# Fitting a nanobody to a LuxR-type helix-turn-helix protein

The surface this nanobody covers is mostly helical, edged by loops, and mixes oily side chains with charged ones. It belongs to an HTH luxR-type domain-containing protein from Eubacteriales, possibly just one domain of it. All structures and binding effects here come from computation, not experiment.

Target: MSWIDKIRMKKSRLGQPNFYENNGAYQQRLSLLTTLEYKIFMFLREGFSTEECSQRLNMKRSDVKAHVNSIYSKLNVISSAELIVKYREDS

Starting nanobody: QVQLQESGGGLVQAGSSLRLACAATGSDFPAYRMGWYRQAPGKQRGMVAIITYAGRAKYADSVKGRFTISRDNAKNTVYLQMNSLKPEDTATYYCHAKVHYHGRGYFSEEDYWGQGTQVTVSS

Folding the sequences together gives this model.
């Protein structure tokens, strides 16, 4: 059973609305990230450098850079500064 | 299914310290945000401290300087170090996790709560 099926069953049991496939442009783009890319994204959106991500995730810098480039492409941004502005967490 | 198990509560005297822990199990997705909320009898549940995956913390004013939240992402566990405890800190403390599920054209944000652990601070 996939996580999608498990969440649908939970929401149905609780009488909650089903999934929003399009909750907004940025959430739709976030759905394209792999789990590893999402972990890196969570650091980038808080202003961590690729070097800091490498240390925190125990990854080679070159591997982190490749994933960051993939994240930028999927999120349609060109830099971490743009990523932070466009993908700020609402407090 | 994500399951949250709190531990570390108890009865202590004012001025004492306690450390709460909460382990999240049952998901391949990391918790986007974890935290502690508390509820005393006759009061609403309120935020005590929250921490993001990257380690950024936010605290209620009433606990700043006394409480420290931390997390271990490898263990999917959040901790609350509670120092200089006061009788007004007496409450049931609930662990909270916000998990972002993503992939295959879907995105879902899900909240999970623990059953709570009692903290009682006597004068």
């Amino acid at each position: 059973m996939s996580w999608i099926d498990k969440i649908r069953m939970k929401k149905s049991r609780l009488g909650q609305p089903n999934f929003y496939e399009n909750n907004g442009a940025y959430q739709q783009r976030l759905s394209l990230l792999t789990t590893l890319e999402y972990k890196i994204f969570m650091f980038l959106r808080e202003g961590f450098s690729t070097e800091e991500c490498s240390q925190r995730l125990n990854m080679k810098r070159s591997d982190v850079k490749a994933h960051v480039n993939s994240i930028y492409s999927k999120l349609n941004v060109i830099s971490s500064a743009e990523l932070i502005v466009k993908y700020r967490e609402d407090s | 299914q994500v399951q949250l198990q709190e531990s570390g509560g108890g009865l202590v005297q004012a001025g004492s310290s306690l450390r709460l822990a909460c382990a999240a199990t049952g998901s391949d997705f990391p918790a986007y945000r974890m935290g502690w909320y508390r509820q005393a009898p006759g009061k609403q549940r309120g935020m005590v401290a929250i921490i993001t995956y990257a380690g950024r913390a936010k605290y209620a004013d009433s606990v700043k300087g006394r409480f420290t939240i931390s997390r271990d992402n490898a263990k999917n566990t959040v901790y609350l170090q509670m120092n200089s405890l006061k009788p007004e800190d007496t409450a049931t403390y609930y662990c909270h996790a916000k998990v972002h599920y993503h992939g295959r054209g879907y995105f879902s944000e899900e909240d999970y709560w623990g059953q709570g652990t009692q903290v009682t601070v006597s004068s």

Numbering runs sequentially along each chain, not by an antibody scheme. Each candidate makes swaps in the parent, the best nanobody so far, and is compared with it. Swapped residues are always the binder's, and CDR1 to CDR3 are its binding loops.

## 1. Ala57Thr/Arg104Ser

What is Ala57Thr/Arg104Ser likely to do to binding?

Result: Likely nothing, so the parent stays. CDR2 position 57 has no lasting target contact either way. In CDR3, Arg104 rests against target Ile4, which serine only grazes, suggesting that this contact is dispensable here.

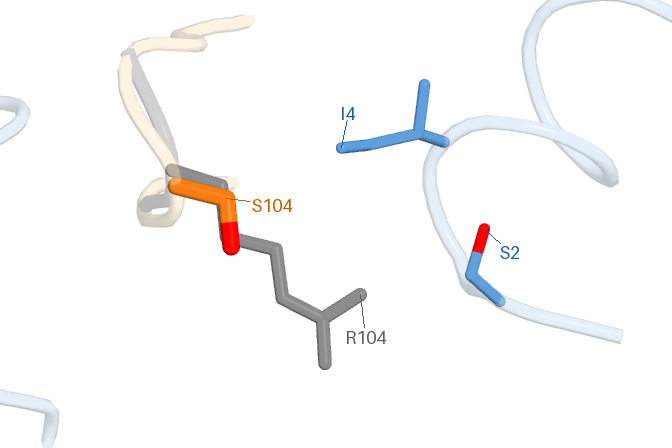
Arg104Ser near target Ser2 and Ile4, with the old side chain gray, the new one orange and target residues blue. These views use one predicted model apiece and draw its polar contacts as dashes; the text follows the consensus of the predictions, so the two can differ.

## 2. Tyr32Met/His102Phe

Where does Tyr32Met/His102Phe belong: stronger binder, weaker binder or no change?

Result: No change is predicted, and the parent stays. CDR1's Tyr32 touches target Met42 and hydrogen-bonds to Arg45 and Glu89, whereas methionine only leans on Glu89. In CDR3, Phe102 keeps histidine's contact with target Tyr38 and adds Ser31. Either the lost bonds matter little or the new packing offsets them.

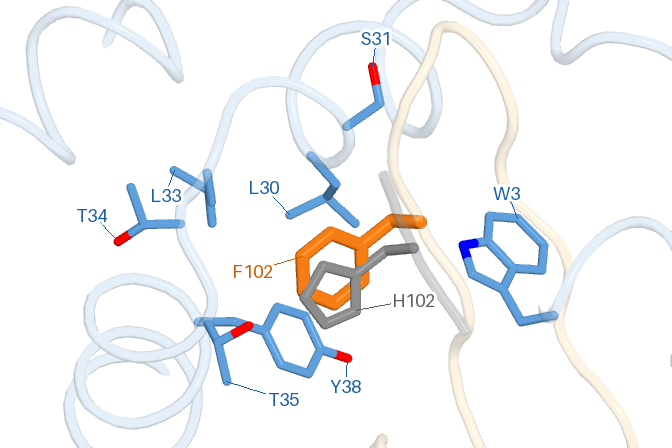
His102Phe near target Ser31, Thr35 and Tyr38.

## 3. Thr52Ser/Arg56Phe/Tyr101Phe

Does Thr52Ser/Arg56Phe/Tyr101Phe do anything to binding?

Result: Yes, it is predicted to weaken it. The candidate has no reliable placement and is dropped. In the parent, CDR2's Thr52 and Arg56 both hold target Glu46, while CDR3's Tyr101 meets target Trp3 and Ile7. Phenylalanine cannot replace arginine's salt bridge, but the three swaps cannot be judged separately.

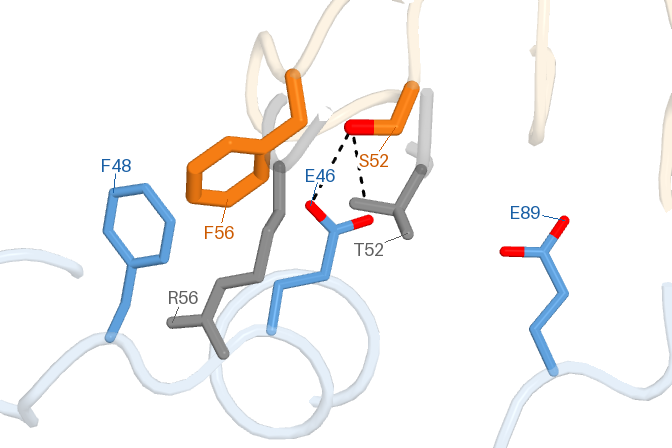
Arg56Phe and Thr52Ser near target Glu46, Phe48 and Glu89.

## 4. Tyr32Ala/Gly105Arg/Phe107Ser

Assume Tyr32Ala/Gly105Arg/Phe107Ser is introduced. Is binding predicted to drop?

Result: No, it is predicted to stay level, so the parent remains. Ala32 gives up tyrosine's hydrogen bonds, and CDR3's Arg105 only brushes target Gln28 and Ser31. Nearby, Ser107 trades phenylalanine's packing against target Gln27 and Leu30 for a bond to Gln27's backbone and contact with Ser31. The binder shifts and loses its packing against target Trp3, so gains and losses may cancel.

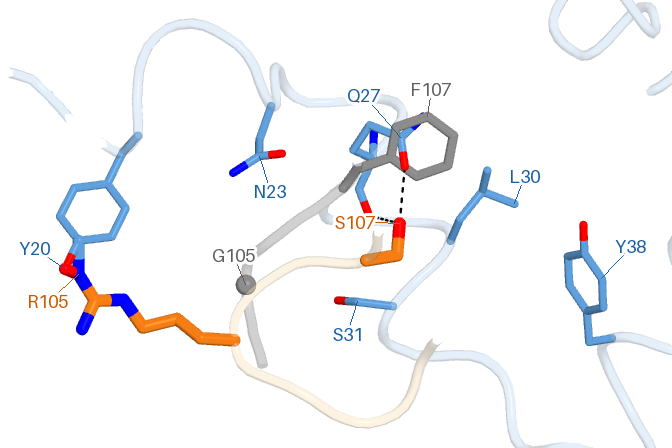
Phe107Ser and Gly105Arg near target Gln27, Leu30 and Ser31.

## 5. Tyr32Phe/Tyr53Arg

Would Tyr32Phe/Tyr53Arg disrupt binding?

Result: Yes, severe disruption is predicted, with no trustworthy pose, and the parent stays. Phe32 lacks the bonding hydroxyl, though earlier candidates manage without it. Suspicion therefore falls on CDR2's Arg53, which puts a positive charge where tyrosine lies against target Lys39, Met42 and Phe43.

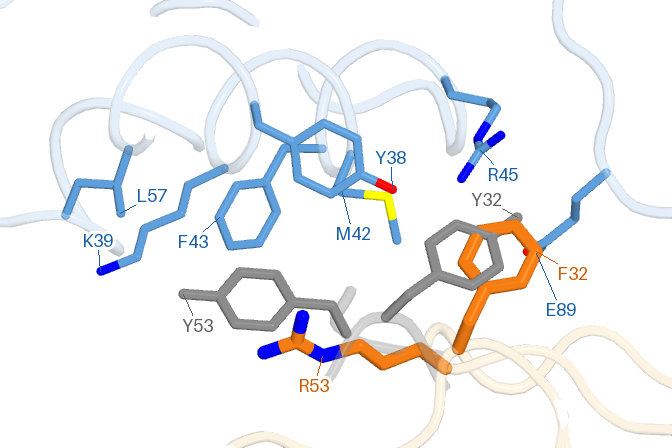
Tyr32Phe and Tyr53Arg near target Lys39, Met42, Phe43, Arg45 and Glu89.

## 6. Tyr32Ala/His100Ser

What is Tyr32Ala/His100Ser likely to do to binding?

Result: Likely enhance it, making this the new parent. Ala32 only skims the target, while CDR3's Ser100 preserves histidine's hydrogen bond and contact with target Tyr38. Binder Pro30 now reaches target Met42 and binder His102 bonds to target Thr35, although binder Arg56 loses its salt bridge. Together, the smaller side chains may let the loops settle better.

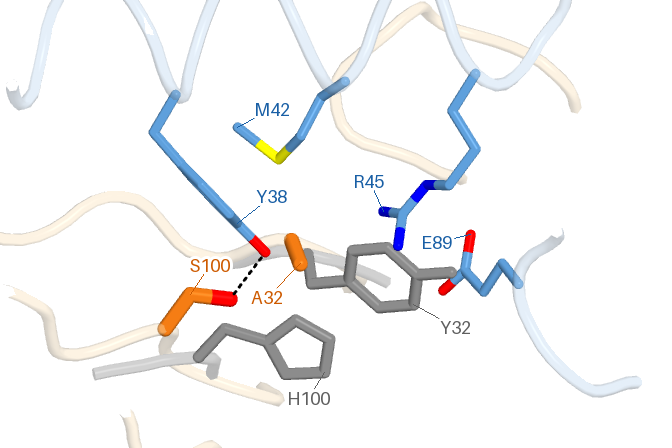
Tyr32Ala and His100Ser near target Tyr38, Met42, Arg45 and Glu89.

## 7. Phe107Ser

Is Phe107Ser a stronger binder, a weaker binder or no change?

Result: A stronger binder is predicted, and it becomes the parent. Phenylalanine spreads across target Gln27, Leu30, Ser31 and Tyr38. Serine retains Leu30 and hydrogen-bonds to both the backbone and side chain of Gln27. A small polar group seems to suit this spot in this parent, even though binder Ser100 loses its bond to target Tyr38.

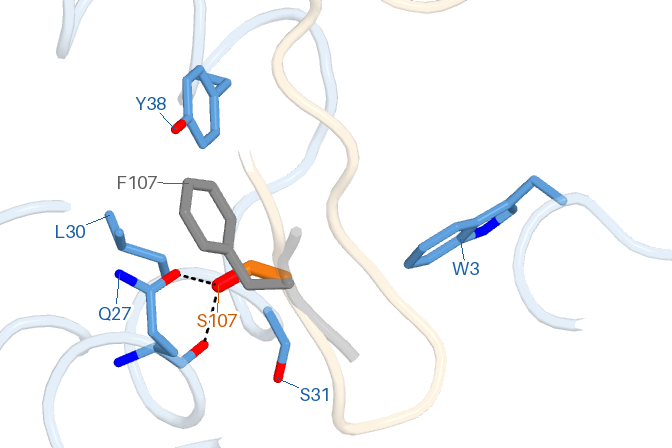
Phe107Ser near target Gln27, Leu30, Ser31 and Tyr38.

## 8. Gly55Trp/Gly103Trp

Does Gly55Trp/Gly103Trp affect binding at all?

Result: Yes, it is predicted to weaken it greatly, leaving no dependable pose, and is discarded. CDR2's Gly55 has no stable target contact, and CDR3's Gly103 just grazes target Trp3 and Ser31. Either tryptophan could crowd the interface or strain a turn that needs glycine's flexibility.

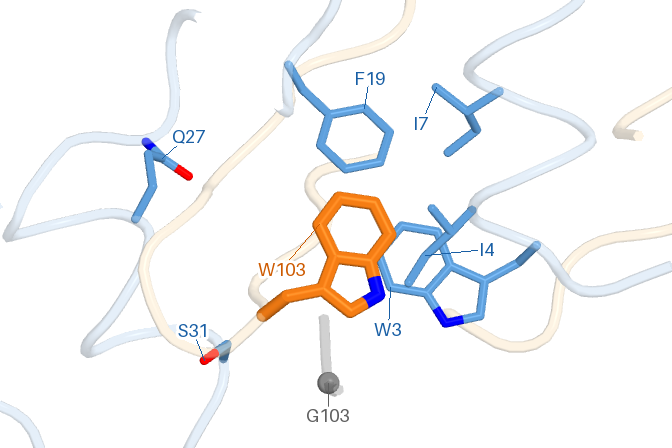
Gly103Trp, laid onto the parent's pose, near target Trp3, Ile4, Gln27 and Ser31.

## 9. Ser107Ala/Glu110Lys

Suppose Ser107Ala/Glu110Lys is introduced. Is binding predicted to drop?

Result: Yes, it is predicted to drop sharply, and the parent stays. Ala107 still touches target Gln27 but no longer bonds to it. CDR3's Glu110 forms salt bridges with target Lys10 and Lys11, whereas lysine, presumably repelled, holds no contact. Either loss could contribute.

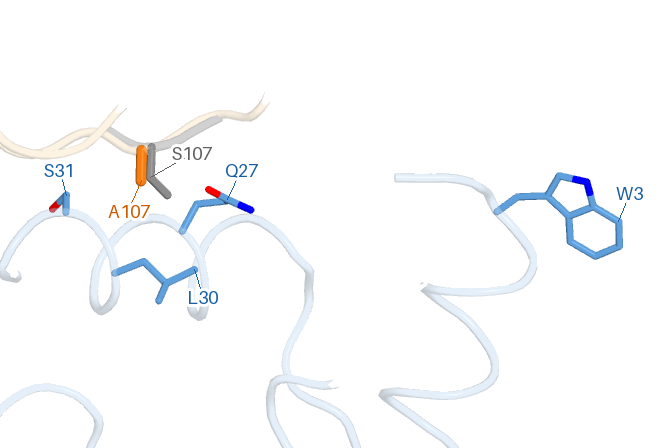
Ser107Ala near target Gln27, Leu30 and Ser31.

## 10. Thr52Ser

Would Thr52Ser disrupt binding?

Result: Yes, it is predicted to disrupt it badly, so the parent is kept. Serine retains the hydrogen bond to target Glu46 but, one methyl smaller, loses threonine's packing there. CDR3 also loosens from target Ile4, Ile7 and Gln27's backbone. The local change alone hardly explains so large an effect.

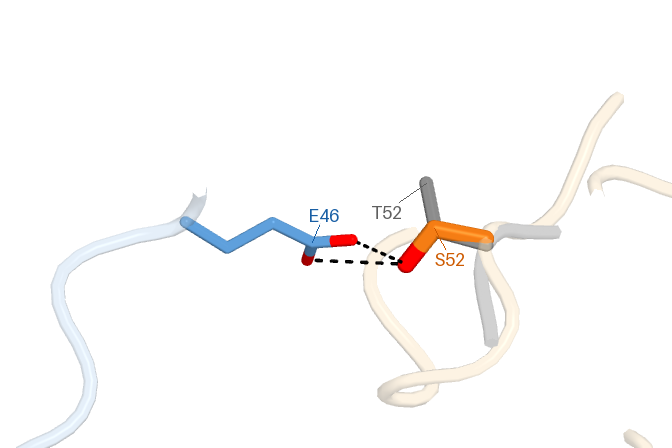
Thr52Ser beside target Glu46.

## 11. Tyr53Phe/Arg56Ile

What is Tyr53Phe/Arg56Ile likely to do to binding?

Result: Likely diminish it greatly, and the candidate is dropped with its placement uncertain. Phe53 keeps a ring for target Met42 and Phe43 but loses the hydroxyl. Ile56 removes an arginine that bonds to target Glu46's backbone and touches Phe48. Both hydrophobic replacements of Arg56 accompany predicted losses, though neither comes alone.

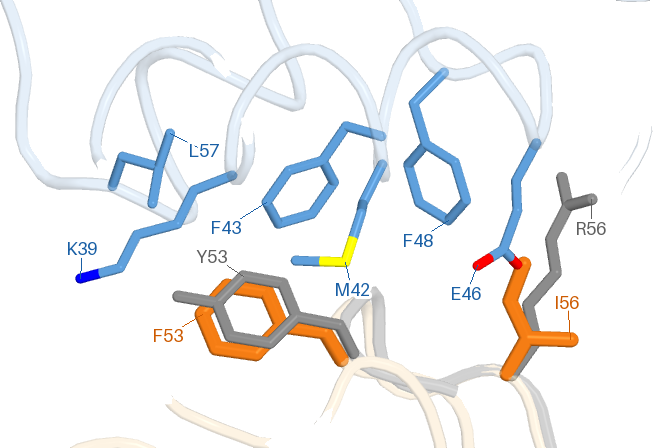
Tyr53Phe and Arg56Ile, laid onto the parent's pose, near target Met42, Phe43, Glu46 and Phe48.

## 12. Tyr53Trp/Ser107Lys

Which bin takes Tyr53Trp/Ser107Lys: stronger, weaker or no change?

Result: Much weaker binding is predicted, and the parent stays. Trp53 keeps tyrosine's contacts and adds a hydrogen bond to target Lys39's backbone. Lys107 still touches target Leu30 but forfeits both bonds to Gln27, making it the likelier cause.

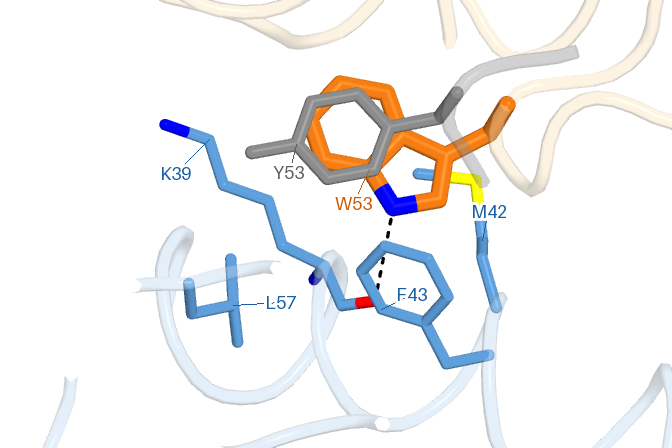
Tyr53Trp near target Lys39, Met42 and Phe43.

## 13. Ala32Met/Arg104Asp

Does Ala32Met/Arg104Asp do anything to binding?

Result: Yes, it is predicted to weaken it heavily, and is set aside. Met32 reaches target Glu89, which alanine does not. Asp104 reverses a charge and only brushes target Ile4, where arginine packs. Binder Ser107 also loses its bond to target Gln27's backbone, so CDR3 may be unsettled, but neither swap is isolated.

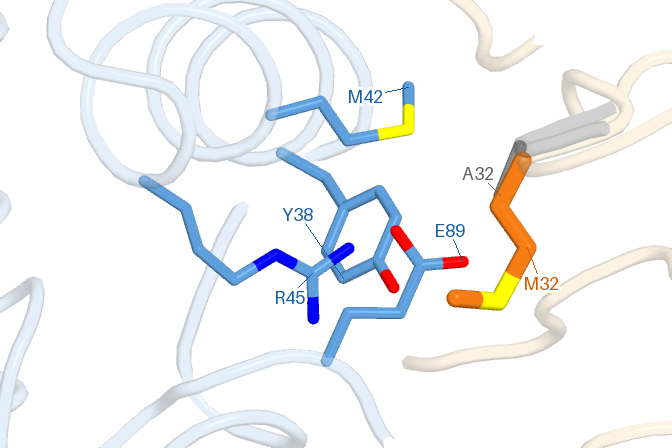
Ala32Met near target Met42, Arg45 and Glu89.

## 14. Gly55Glu

Assume Gly55Glu is introduced. Is binding predicted to drop?

Result: Yes, a drop is predicted, and the parent remains. Neither residue holds a target contact, so the contacts offer no explanation. As with tryptophan here, the CDR2 turn may simply prefer glycine.

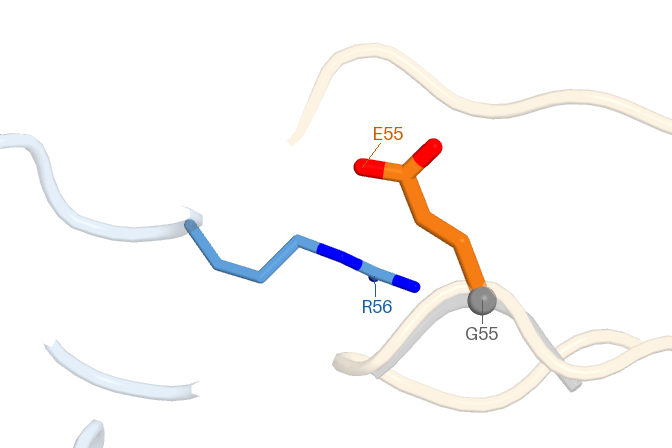
Gly55Glu near target Arg56.

## 15. Tyr112Leu

Would Tyr112Leu disrupt binding?

Result: Yes, major disruption is predicted, so the parent stays. CDR3's Tyr112 lies against target Lys10, a contact leucine fails to keep. Binder His102 and Ser107 also lose their bonds to target Thr35 and Gln27's backbone. The ring may help position the whole loop.

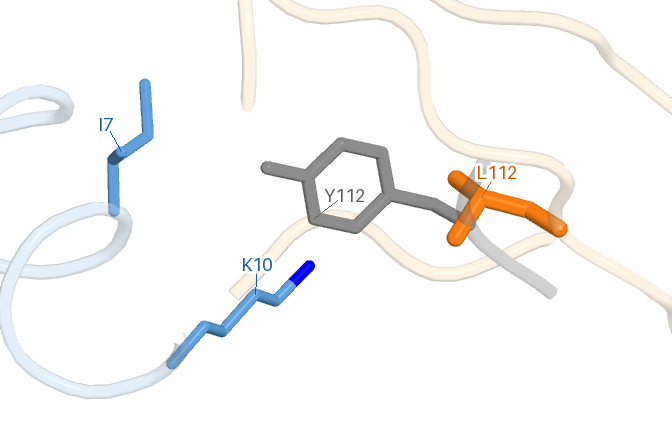
Tyr112Leu near target Ile7 and Lys10.

## 16. Gly105Asn/Asp111Asn

What is Gly105Asn/Asp111Asn likely to do to binding?

Result: Likely diminish it, and the parent is kept. In CDR3, Asn105 gains a backbone bond to target Asn22, while Asn111 loses aspartate's backbone bond to target Lys10. The binder shifts, giving up contacts with target Ile7, Thr35 and Tyr38 that may outweigh the new ones.

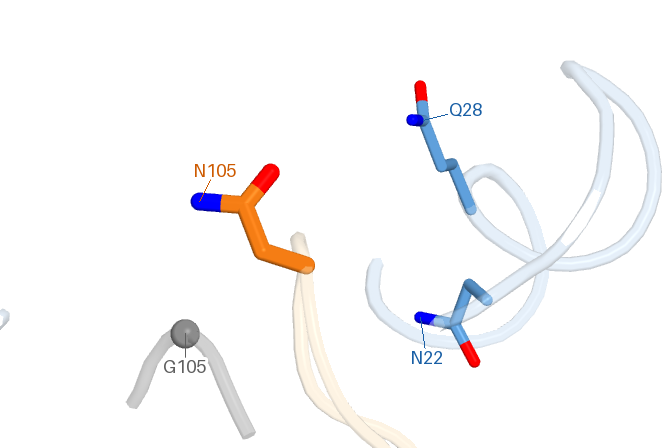
Gly105Asn near target Asn22 and Gln28, with the parent laid onto the new pose.

## 17. Thr52Ser/Tyr101Ile

Is Thr52Ser/Tyr101Ile a stronger binder, a weaker binder or no change?

Result: A stronger binder is predicted, and it becomes the parent. Ser52 still bonds to target Glu46. Ile101 gives up tyrosine's packing against target Trp3 and Ile7, and binder Phe29 moves from Trp3 onto target Thr34, Thr35 and Tyr38. Since Thr52Ser alone fares badly in the same parent, Ile101 makes the difference, perhaps by letting Phe29 find a better seat.

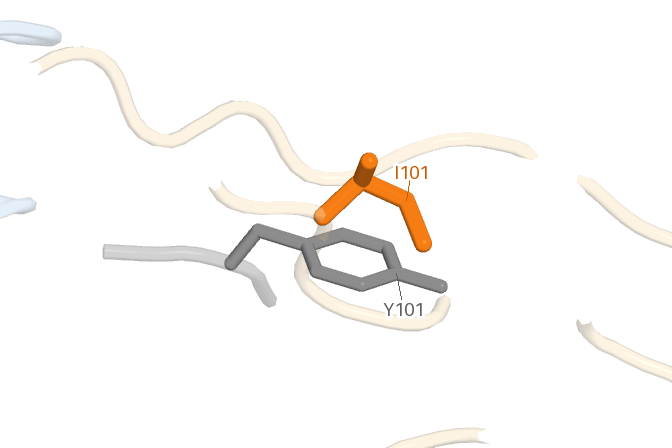
Tyr101Ile, with the parent laid onto the new pose and no target residue close enough to draw.

## 18. Ser52Asp

Does Ser52Asp affect binding at all?

Result: Yes, it is predicted to weaken it drastically, with no credible pose, and the parent stays. Serine's hydroxyl hydrogen-bonds to target Glu46. Aspartate would set one negative charge against another, a probable source of repulsion.

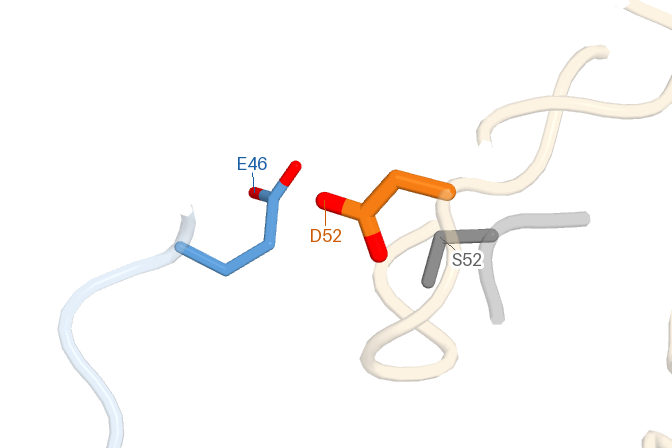
Ser52Asp beside target Glu46.

## 19. Tyr53Trp/Arg104Ser/Gly105Arg

Suppose Tyr53Trp/Arg104Ser/Gly105Arg is introduced. Is binding predicted to drop?

Result: No, it is predicted to rise, and all three swaps are kept. Trp53 retains target Lys39, Met42 and Phe43, bonds to Lys39's backbone, and uses its own backbone to bond to Glu46. Ser104 and Arg105 touch the target only lightly, and glycine's backbone bond to target Ser31 disappears. The contacts point toward tryptophan, but no candidate tests it alone.

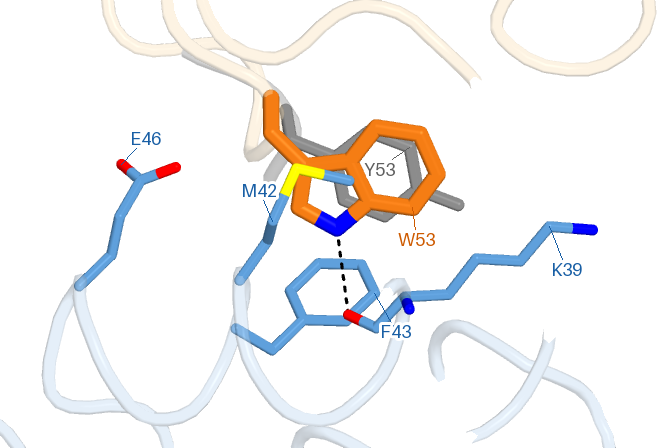
Tyr53Trp near target Lys39, Met42, Phe43 and Glu46.

## What this target wants

Candidate 19 is the best overall, with a confidently modelled interface and far better predicted binding than the start. It carries Tyr32Ala/Thr52Ser/Tyr53Trp/His100Ser/Tyr101Ile/Arg104Ser/Gly105Arg/Phe107Ser.

Final nanobody: QVQLQESGGGLVQAGSSLRLACAATGSDFPAARMGWYRQAPGKQRGMVAIISWAGRAKYADSVKGRFTISRDNAKNTVYLQMNSLKPEDTATYYCHAKVSIHGSRYSSEEDYWGQGTQVTVSS

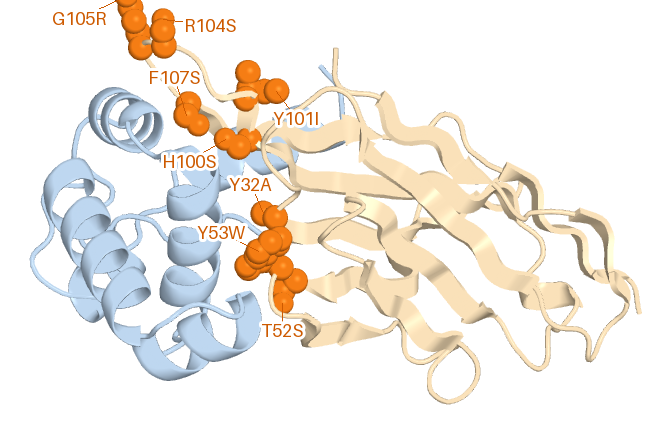
The final complex, with the target pale blue, the binder pale orange and side chains that differ from the start as orange spheres.

In CDR2, the predictions favor a large aromatic at 53 over target Lys39, Met42 and Phe43. They also favor a small hydroxyl at 52 and arginine at 56, both facing target Glu46. Serine at 52 succeeds only alongside Ile101, a reminder that a swap's value depends on the rest of the binder.

In CDR1 and CDR3, they favor small residues at 32 and 100 together, Phe29 against target Thr34, Thr35 and Tyr38, and serine at 107 beside target Gln27 and Leu30. Binder Glu109, never varied, ends up bonding to target Tyr38 and Arg45, though it sits near the like charge of Glu89.

The predictions argue against an acid at 52, replacing Gly55 and exchanging Tyr112 for leucine. Less certainly, since these come with other swaps, they discourage arginine at 53, hydrophobic residues at 56, tryptophan at 103, aspartate at 104, alanine or lysine at 107, and lysine at 110.